Nanobody mutations against an HMA domain-containing protein from Mageeibacillus indolicus

The site on this HMA domain-containing protein from Mageeibacillus indolicus posed a mixed chemical problem. Its helices presented small and nonpolar residues, bordered by charged side chains and accessible backbone. A binder had to cover the nonpolar surface without taking polar groups away from water and leaving them unpaired. Every structure here was a prediction, and every statement about binding was inferred from those predictions rather than measured.

Target sequence: MSLFGIKPNNNKYEITLHVKGMMCSHCEAMVNKALDVIPGIISHSAAAATGEVRIIAGEVLSEEMLAGAVTGLGYQLIDYQIRKL

Starting nanobody (VHH): EVQLVESGGGLVQAGESLRLSCAASGSISYINITGWYRQPPGKQREGVAAILFNGIAGYAESVKGRFAISKANAKNTVYLQMNSLRPEDTAVYYCKVFAGSTLYWGQGTQVTVSS

Structure prediction before any mutation:
Amino acid sequence: MSLFGIKPNNNKYEITLHVKGMMCSHCEAMVNKALDVIPGIISHSAAAATGEVRIIAGEVLSEEMLAGAVTGLGYQLIDYQIRKL
Amino acid sequence: EVQLVESGGGLVQAGESLRLSCAASGSISYINITGWYRQPPGKQREGVAAILFNGIAGYAESVKGRFAISKANAKNTVYLQMNSLRPEDTAVYYCKVFAGSTLYWGQGTQVTVSS
């Protein structure tokens, strides 16, 4: 419960991606910049060490959209998991 | 030097349509993603729509079914068609482009929807 009350329909989702080809901190920055453009994302982080990208979103983001974002950078999406928070 | 120029904003009545354009001036690298954001009066900037290099588009839930993002690759221009406008769509609309390794922001265009 938030300190200011909860807005109606304030759903949050955790999306976890596993991305092949992200090998360094520069690659993390590129993924994060791509995610900065996508609507509905509240926060995101990319970790090259594990290939993991974590996203908190206010709505469901499709696997297609997220796969396209990483493919545009030359990486490959190998896993997509979503759970409602 | 690259600049993004938004255009197409204005004052309209509720239920009407507007089409926004975002064009890059100058030489711009390969465009990965283009998005539209808006800042309503007294509120934080929020994402509206985005389109990928391959044409896949995503929308904020509040605009799905009313707004459509598209691009004209030959012109390096992205459009936001806004139908069935509501007073709550009143905001400054910005385009945001990720190209090469750089994020670019436009200066914004005002959209005002009166009831």

Residues were numbered sequentially along each chain, without an antibody numbering scheme. In the starting model, the binder's I33 in CDR1 and Y37 in the framework met the target around V37. CDR2 covered the target helix from E64 to G72, and CDR3 lay along the target from M30 to V37. A script chose each mutation and applied it to the template, meaning the best design at that point, against which the variant was then compared.

Variant 1. L52I, in CDR2, underperformed in silico and was dropped. Like leucine, isoleucine lay against target M65, G68 and A69. Elsewhere, binder N32 picked up target G72 and binder F53 picked up target G68, while binder K96 lost target D36. Isoleucine branches closer to the backbone, which may have fitted this helix face less well, though the local contacts showed no difference.

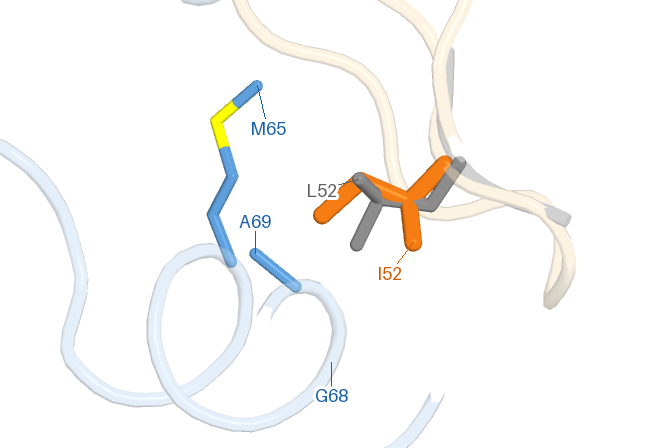
L52I with target M65, G68 and A69, showing the old side chain in gray, the new one in orange and the target's residues in blue. These views use one predicted model apiece and draw its polar contacts as dashes; the text follows the consensus of the predictions, so the two can differ.

Variant 2. With I33F, in CDR1, predicted binding was much weaker, and the starting design remained the template. Isoleucine had rested against target A34 and V37, but the phenylalanine variant could not be placed reliably on the target. A rigid aromatic ring was probably too large for this spot.

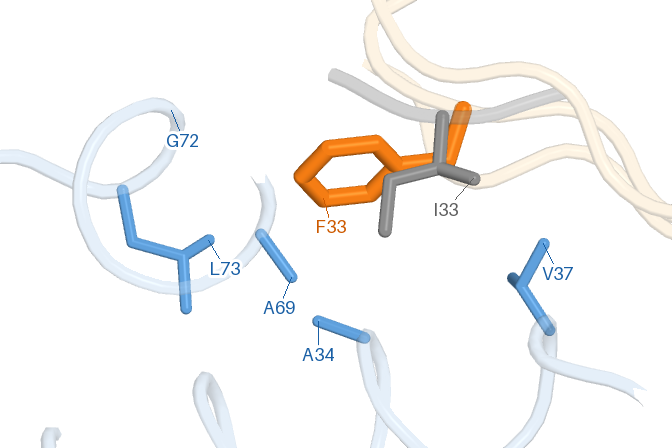
I33F with target A34, V37, A69, G72 and L73.

Variant 3. S101M, in CDR3, weakened predicted binding and was not kept. Methionine retained serine's contact with target M30 and its backbone hydrogen bond to target K33, while binder K96 lost its hold on target D36. The longer nonpolar side chain found no new partner, so it apparently offered little at this end of the site.

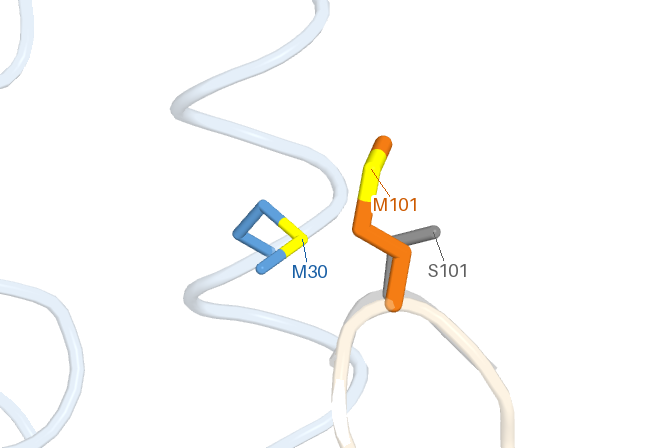
S101M with target M30.

Variant 4. S101E, in CDR3, outperformed the starting design in silico and became the template. Glutamate preserved the contact with target M30 and the backbone hydrogen bond to target K33. It also reached target H26, touching it and forming a hydrogen bond. A negative charge plausibly suited a neighborhood containing both a histidine and a lysine.

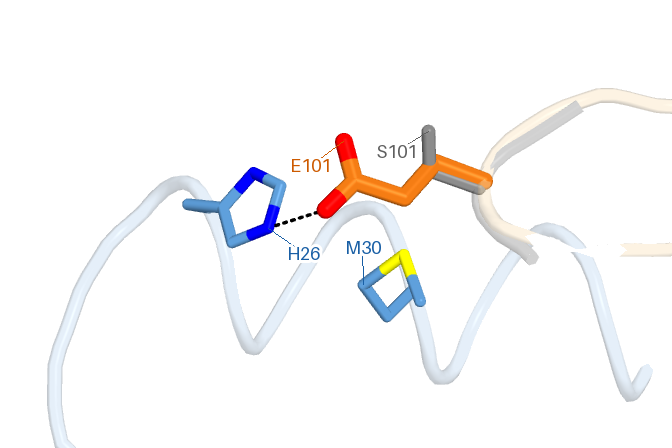
S101E with target H26 and M30.

Variant 5. I56V, in CDR2, left predicted binding about the same, so isoleucine stayed. Either side chain lay against target E64 and M65. Valine is one methylene smaller and has the same branching near the backbone, which seemed sufficient to cover this part of the helix.

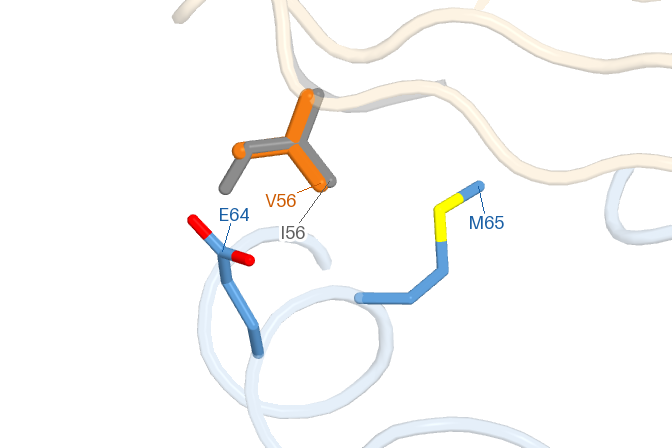
I56V with target E64 and M65.

Variant 6. For A57M, in CDR2, predicted binding was weaker, and alanine was retained. Alanine had only grazed target M65, and methionine did no more. Meanwhile, binder L52 lost target A69, and binder K96 and L103 lost target D36. The larger residue may have shifted the pose without adding useful surface of its own.

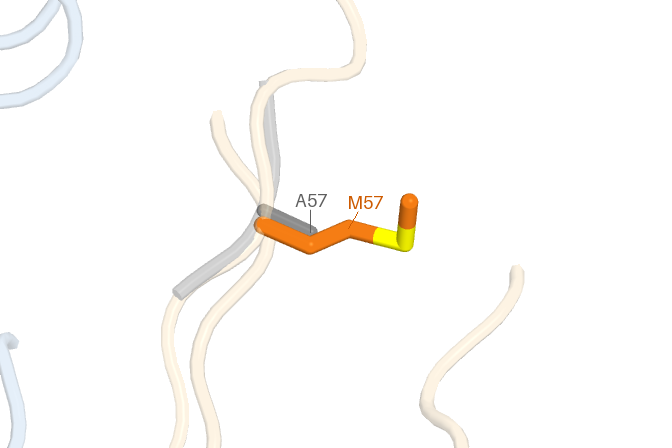
A57M, with no target residue near enough to be drawn.

Variant 7. L52M, in CDR2, underperformed the template in silico and was set aside. Methionine kept target M65 and A69 but exchanged target G68 for I38, and binder A50 lost contact with target V37. Since isoleucine had also fallen short, the position appeared to depend on leucine's particular shape as well as its nonpolar character.

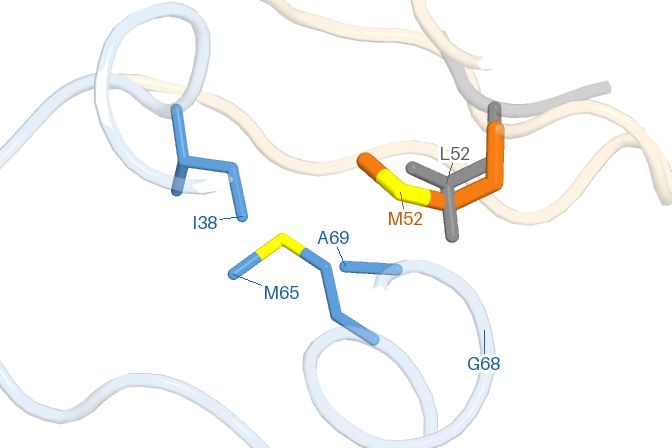
L52M with target I38, M65, G68 and A69.

Variant 8. G58S, in CDR2, gave stronger predicted binding and joined S101E in the template. Glycine had merely brushed target P39 and M65, whereas serine made definite contact with M65. No new hydrogen bond to the target appeared. A small neutral side chain may have filled a gap, and replacing glycine may also have steadied the backbone.

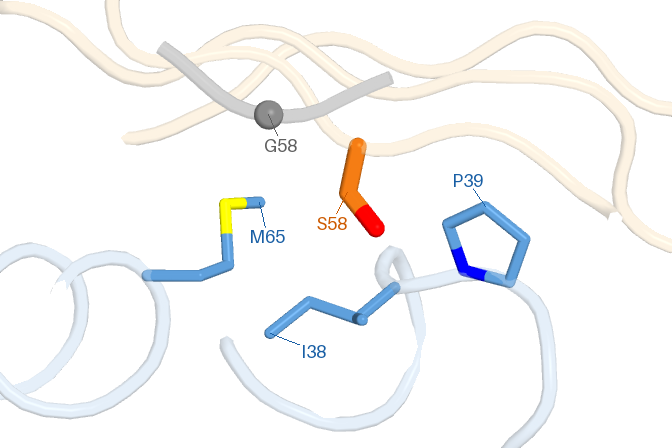
G58S with target I38, P39 and M65.

Variant 9. E101Q, in CDR3, underperformed in silico, so glutamate stayed. Glutamine still touched target H26 and M30 and kept the backbone hydrogen bond to target K33, but the hydrogen bond to H26 disappeared. The two side chains are nearly the same size, which pointed to the chemistry of the carboxylate as the source of glutamate's advantage.

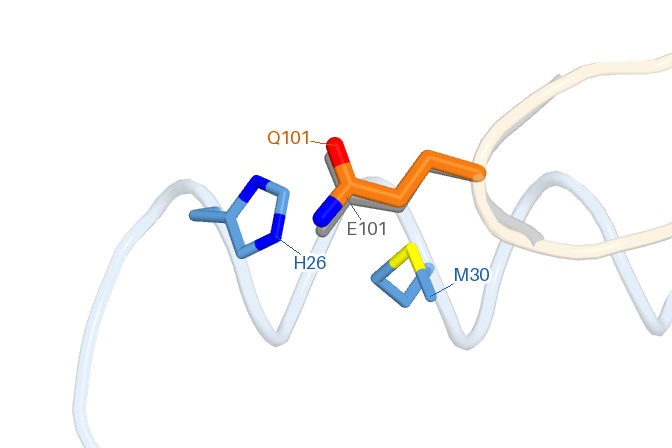
E101Q with target H26 and M30.

Variant 10. After E101D, in CDR3, predicted binding was essentially unchanged, and the template kept glutamate. The shorter aspartate no longer reached target H26, though it retained target M30 and the backbone hydrogen bond to target K33. The H26 hydrogen bond therefore looked dispensable. Negative charge, perhaps acting on the nearby target lysine, better explained why both acids suited a position where serine, methionine and glutamine did less well.

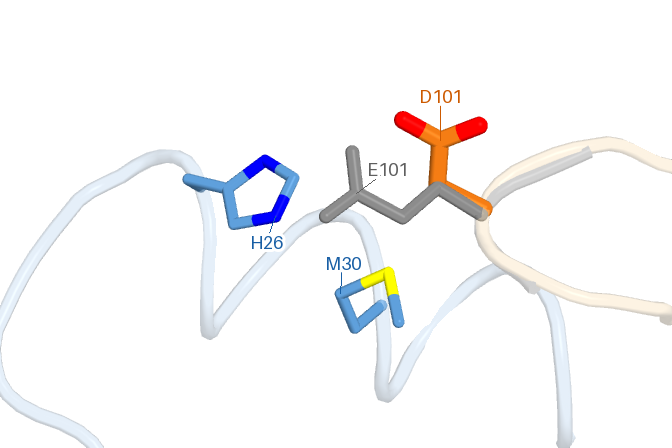
E101D with target H26 and M30.

Variant 11. F53Y, in CDR2, outperformed the template in silico and was carried forward with S101E and G58S. The ring stayed against target G72, and tyrosine added hydrogen bonds to the backbone of target G68 and G72. Glycines leave a helix backbone unusually accessible, which probably let the new hydroxyl find partners without displacing the ring.

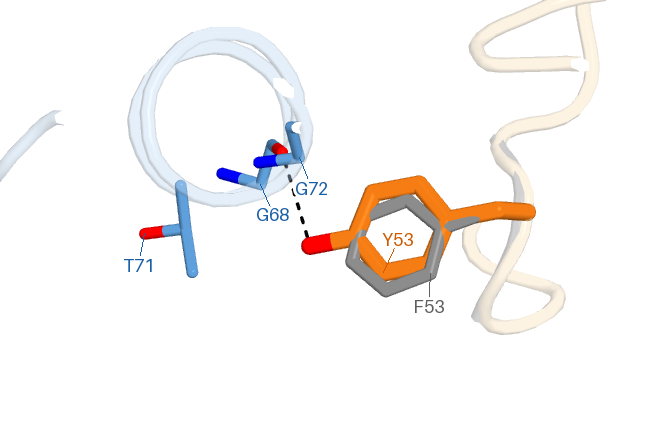
F53Y with target G68, T71 and G72.

Variant 12. I33D, in CDR1, made predicted binding far weaker and was discarded. In the current template, isoleucine sat against target V37 and I38, but with aspartate the model found no dependable binding arrangement. Burying a carboxylate among nonpolar groups was the likely penalty. Together with I33F, this suggested a need for a nonpolar residue of moderate size.

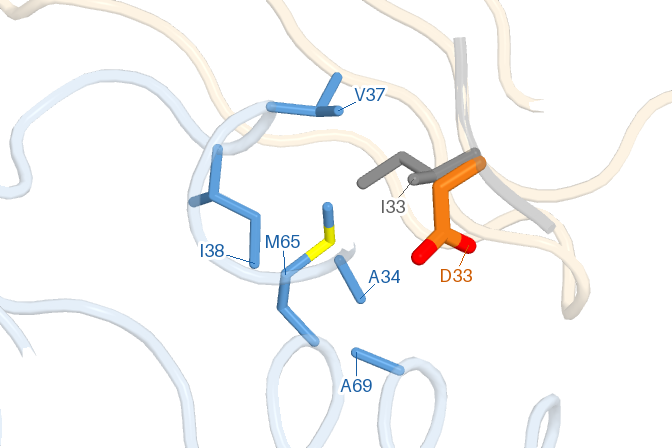
I33D, with the variant superimposed on the earlier design's pose, beside target A34, V37, I38, M65 and A69.

Variant 13. L103S, in CDR3, underperformed by a wide margin in silico and was not adopted. Leucine had lain against target K33 and D36, while serine made no consistent contact. Binder N32 gained a hydrogen bond to the backbone of target G72, and binder I33 moved from target I38 to A34. Binder Y53 and K96 lost their hydrogen bonds to target G72 and D36, respectively. Leucine probably supported the pose by covering the carbon portions of those charged target side chains.

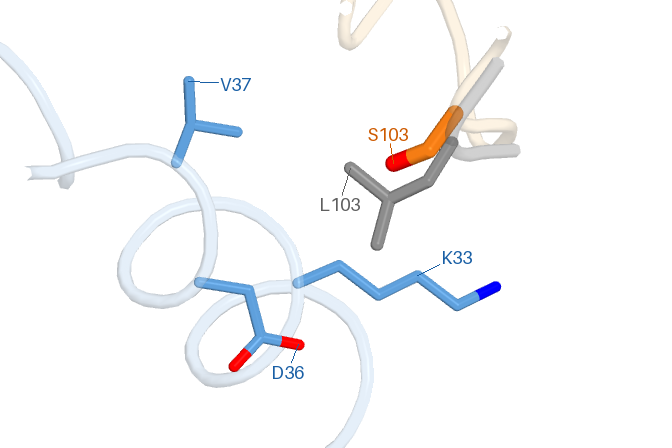
L103S with target K33, D36 and V37.

Variant 14. K96S, in CDR3, performed on a par with the template in silico, and lysine was kept. Lysine had touched target D36 and V37 and hydrogen-bonded to the D36 backbone, whereas serine only skimmed V37. Binder I33 gained target A34, binder L103 lost target K33, and binder Y53 lost its hydrogen bond to target G72. Lysine's contacts thus seemed to contribute little on balance, making their loss a poor explanation for the earlier setbacks.

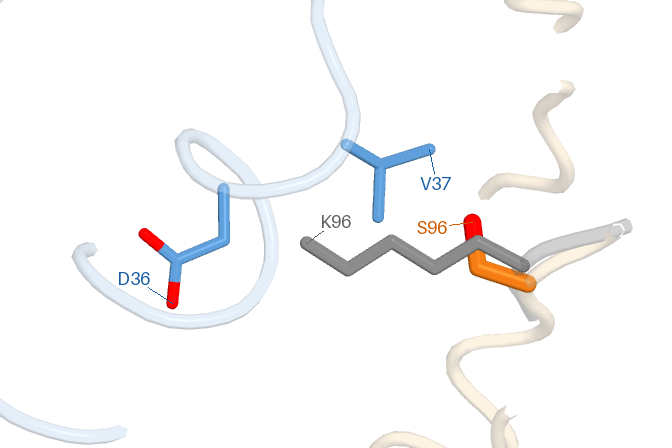
K96S with target D36 and V37.

Variant 15. Predicted binding was much weaker with S58D, in CDR2, so serine remained. Aspartate touched target M65 just as serine had, and the contacts did not explain the drop. One possibility was the cost of stripping water from a charge beside methionine. Repulsion from the target's nearby E59 and E64 was another.

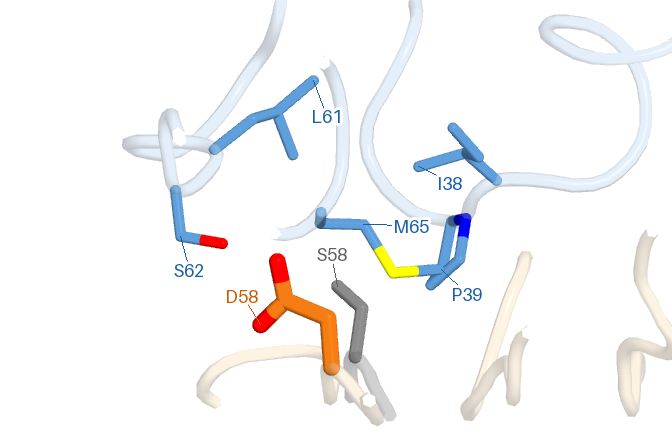
S58D with target I38, P39, L61, S62 and M65.

Variant 16. F98Y, in CDR3, underperformed in silico and was left behind. Tyrosine kept phenylalanine's contacts with target M30, K33, A34 and L73 and added a hydrogen bond to the M30 backbone. Binder N32 also gained a hydrogen bond to the backbone of target G72, but binder E101 lost target M30, and binder I33 traded target I38 for A34. Accommodating the hydroxyl in this largely nonpolar patch may have cost more than the new bonds returned.

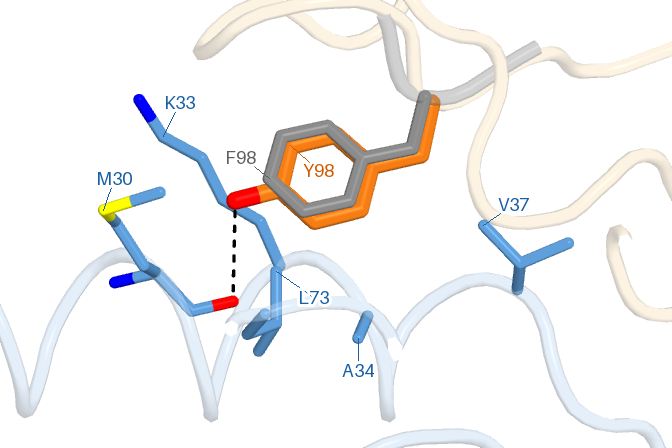
F98Y with target M30, K33, A34, V37 and L73.

Variant 17. I56V, in CDR2, now tested on the updated template, again made no clear difference to predicted binding and was not kept. Valine matched isoleucine's contacts with target E64 and M65. The intervening mutations at binder positions 53 and 58 had apparently not made the larger residue any more necessary.

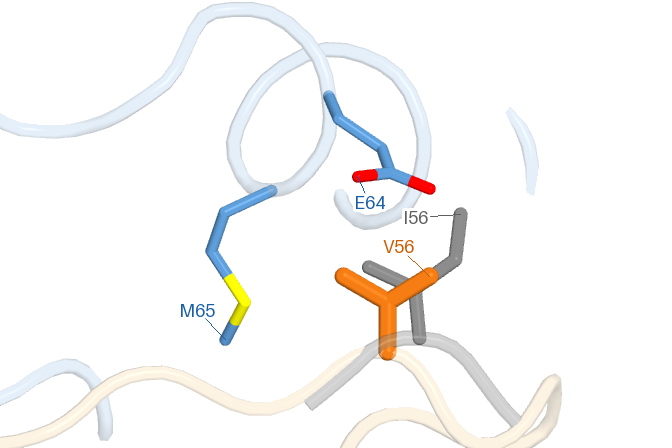
I56V with target E64 and M65.

Variant 18. F98L, in CDR3, ran about level with the template in silico, and phenylalanine stayed. Leucine covered target M30, K33 and A34 but did not reach L73. Binder N32 gained contact with target G72, binder Y53 lost its hydrogen bond to that residue, and binder L103 lost target D36. A sizeable nonpolar side chain seemed to be enough here, whether aromatic or not.

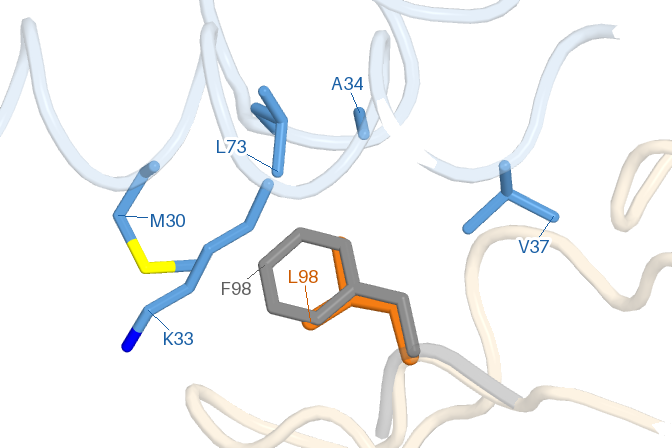
F98L with target M30, K33, A34, V37 and L73.

The best design overall was variant 11, carrying F53Y, G58S and S101E. Its predicted binding was far stronger than that of the starting nanobody, and its interface was modelled with confidence.

Final nanobody: EVQLVESGGGLVQAGESLRLSCAASGSISYINITGWYRQPPGKQREGVAAILYNGIASYAESVKGRFAISKANAKNTVYLQMNSLRPEDTAVYYCKVFAGETLYWGQGTQVTVSS

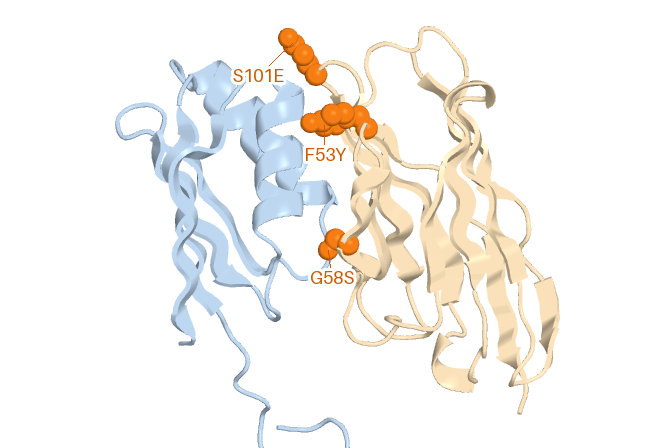
The whole final complex, with the target in pale blue, the binder in pale orange and the side chains that differ from the start as orange spheres.

For this target, the predictions favored a closely fitted nonpolar center. The binder did best with isoleucine at 33 against target V37 and I38, and with leucine at 52 against target M65, G68 and A69. Leucine at binder 103 covered target K33 and D36, and phenylalanine or leucine served at binder 98, over target M30, K33 and A34. Binder Y37 and A50 also met target V37, and binder Y30 and Y37 hydrogen-bonded to the target backbone, but these positions were never varied.

Around that center, the predictions favored an acid at binder 101 near target H26 and K33, tyrosine at binder 53 beside the backbone of target G68 and G72, and a small neutral serine at binder 58 against target M65. Binder 56 accepted isoleucine or valine, and binder 96 accepted lysine or serine. The changes to avoid most were a ring or an acid at binder 33, an acid at 58 and shortening 103 to serine. Reshaping leucine 52, placing methionine at 57 or 101, and adding a hydroxyl at 98 were also disfavored. An extra hydrogen bond was no guarantee of stronger predicted binding: the same phenylalanine-to-tyrosine mutation helped beside the target's glycines and hurt in its nonpolar patch.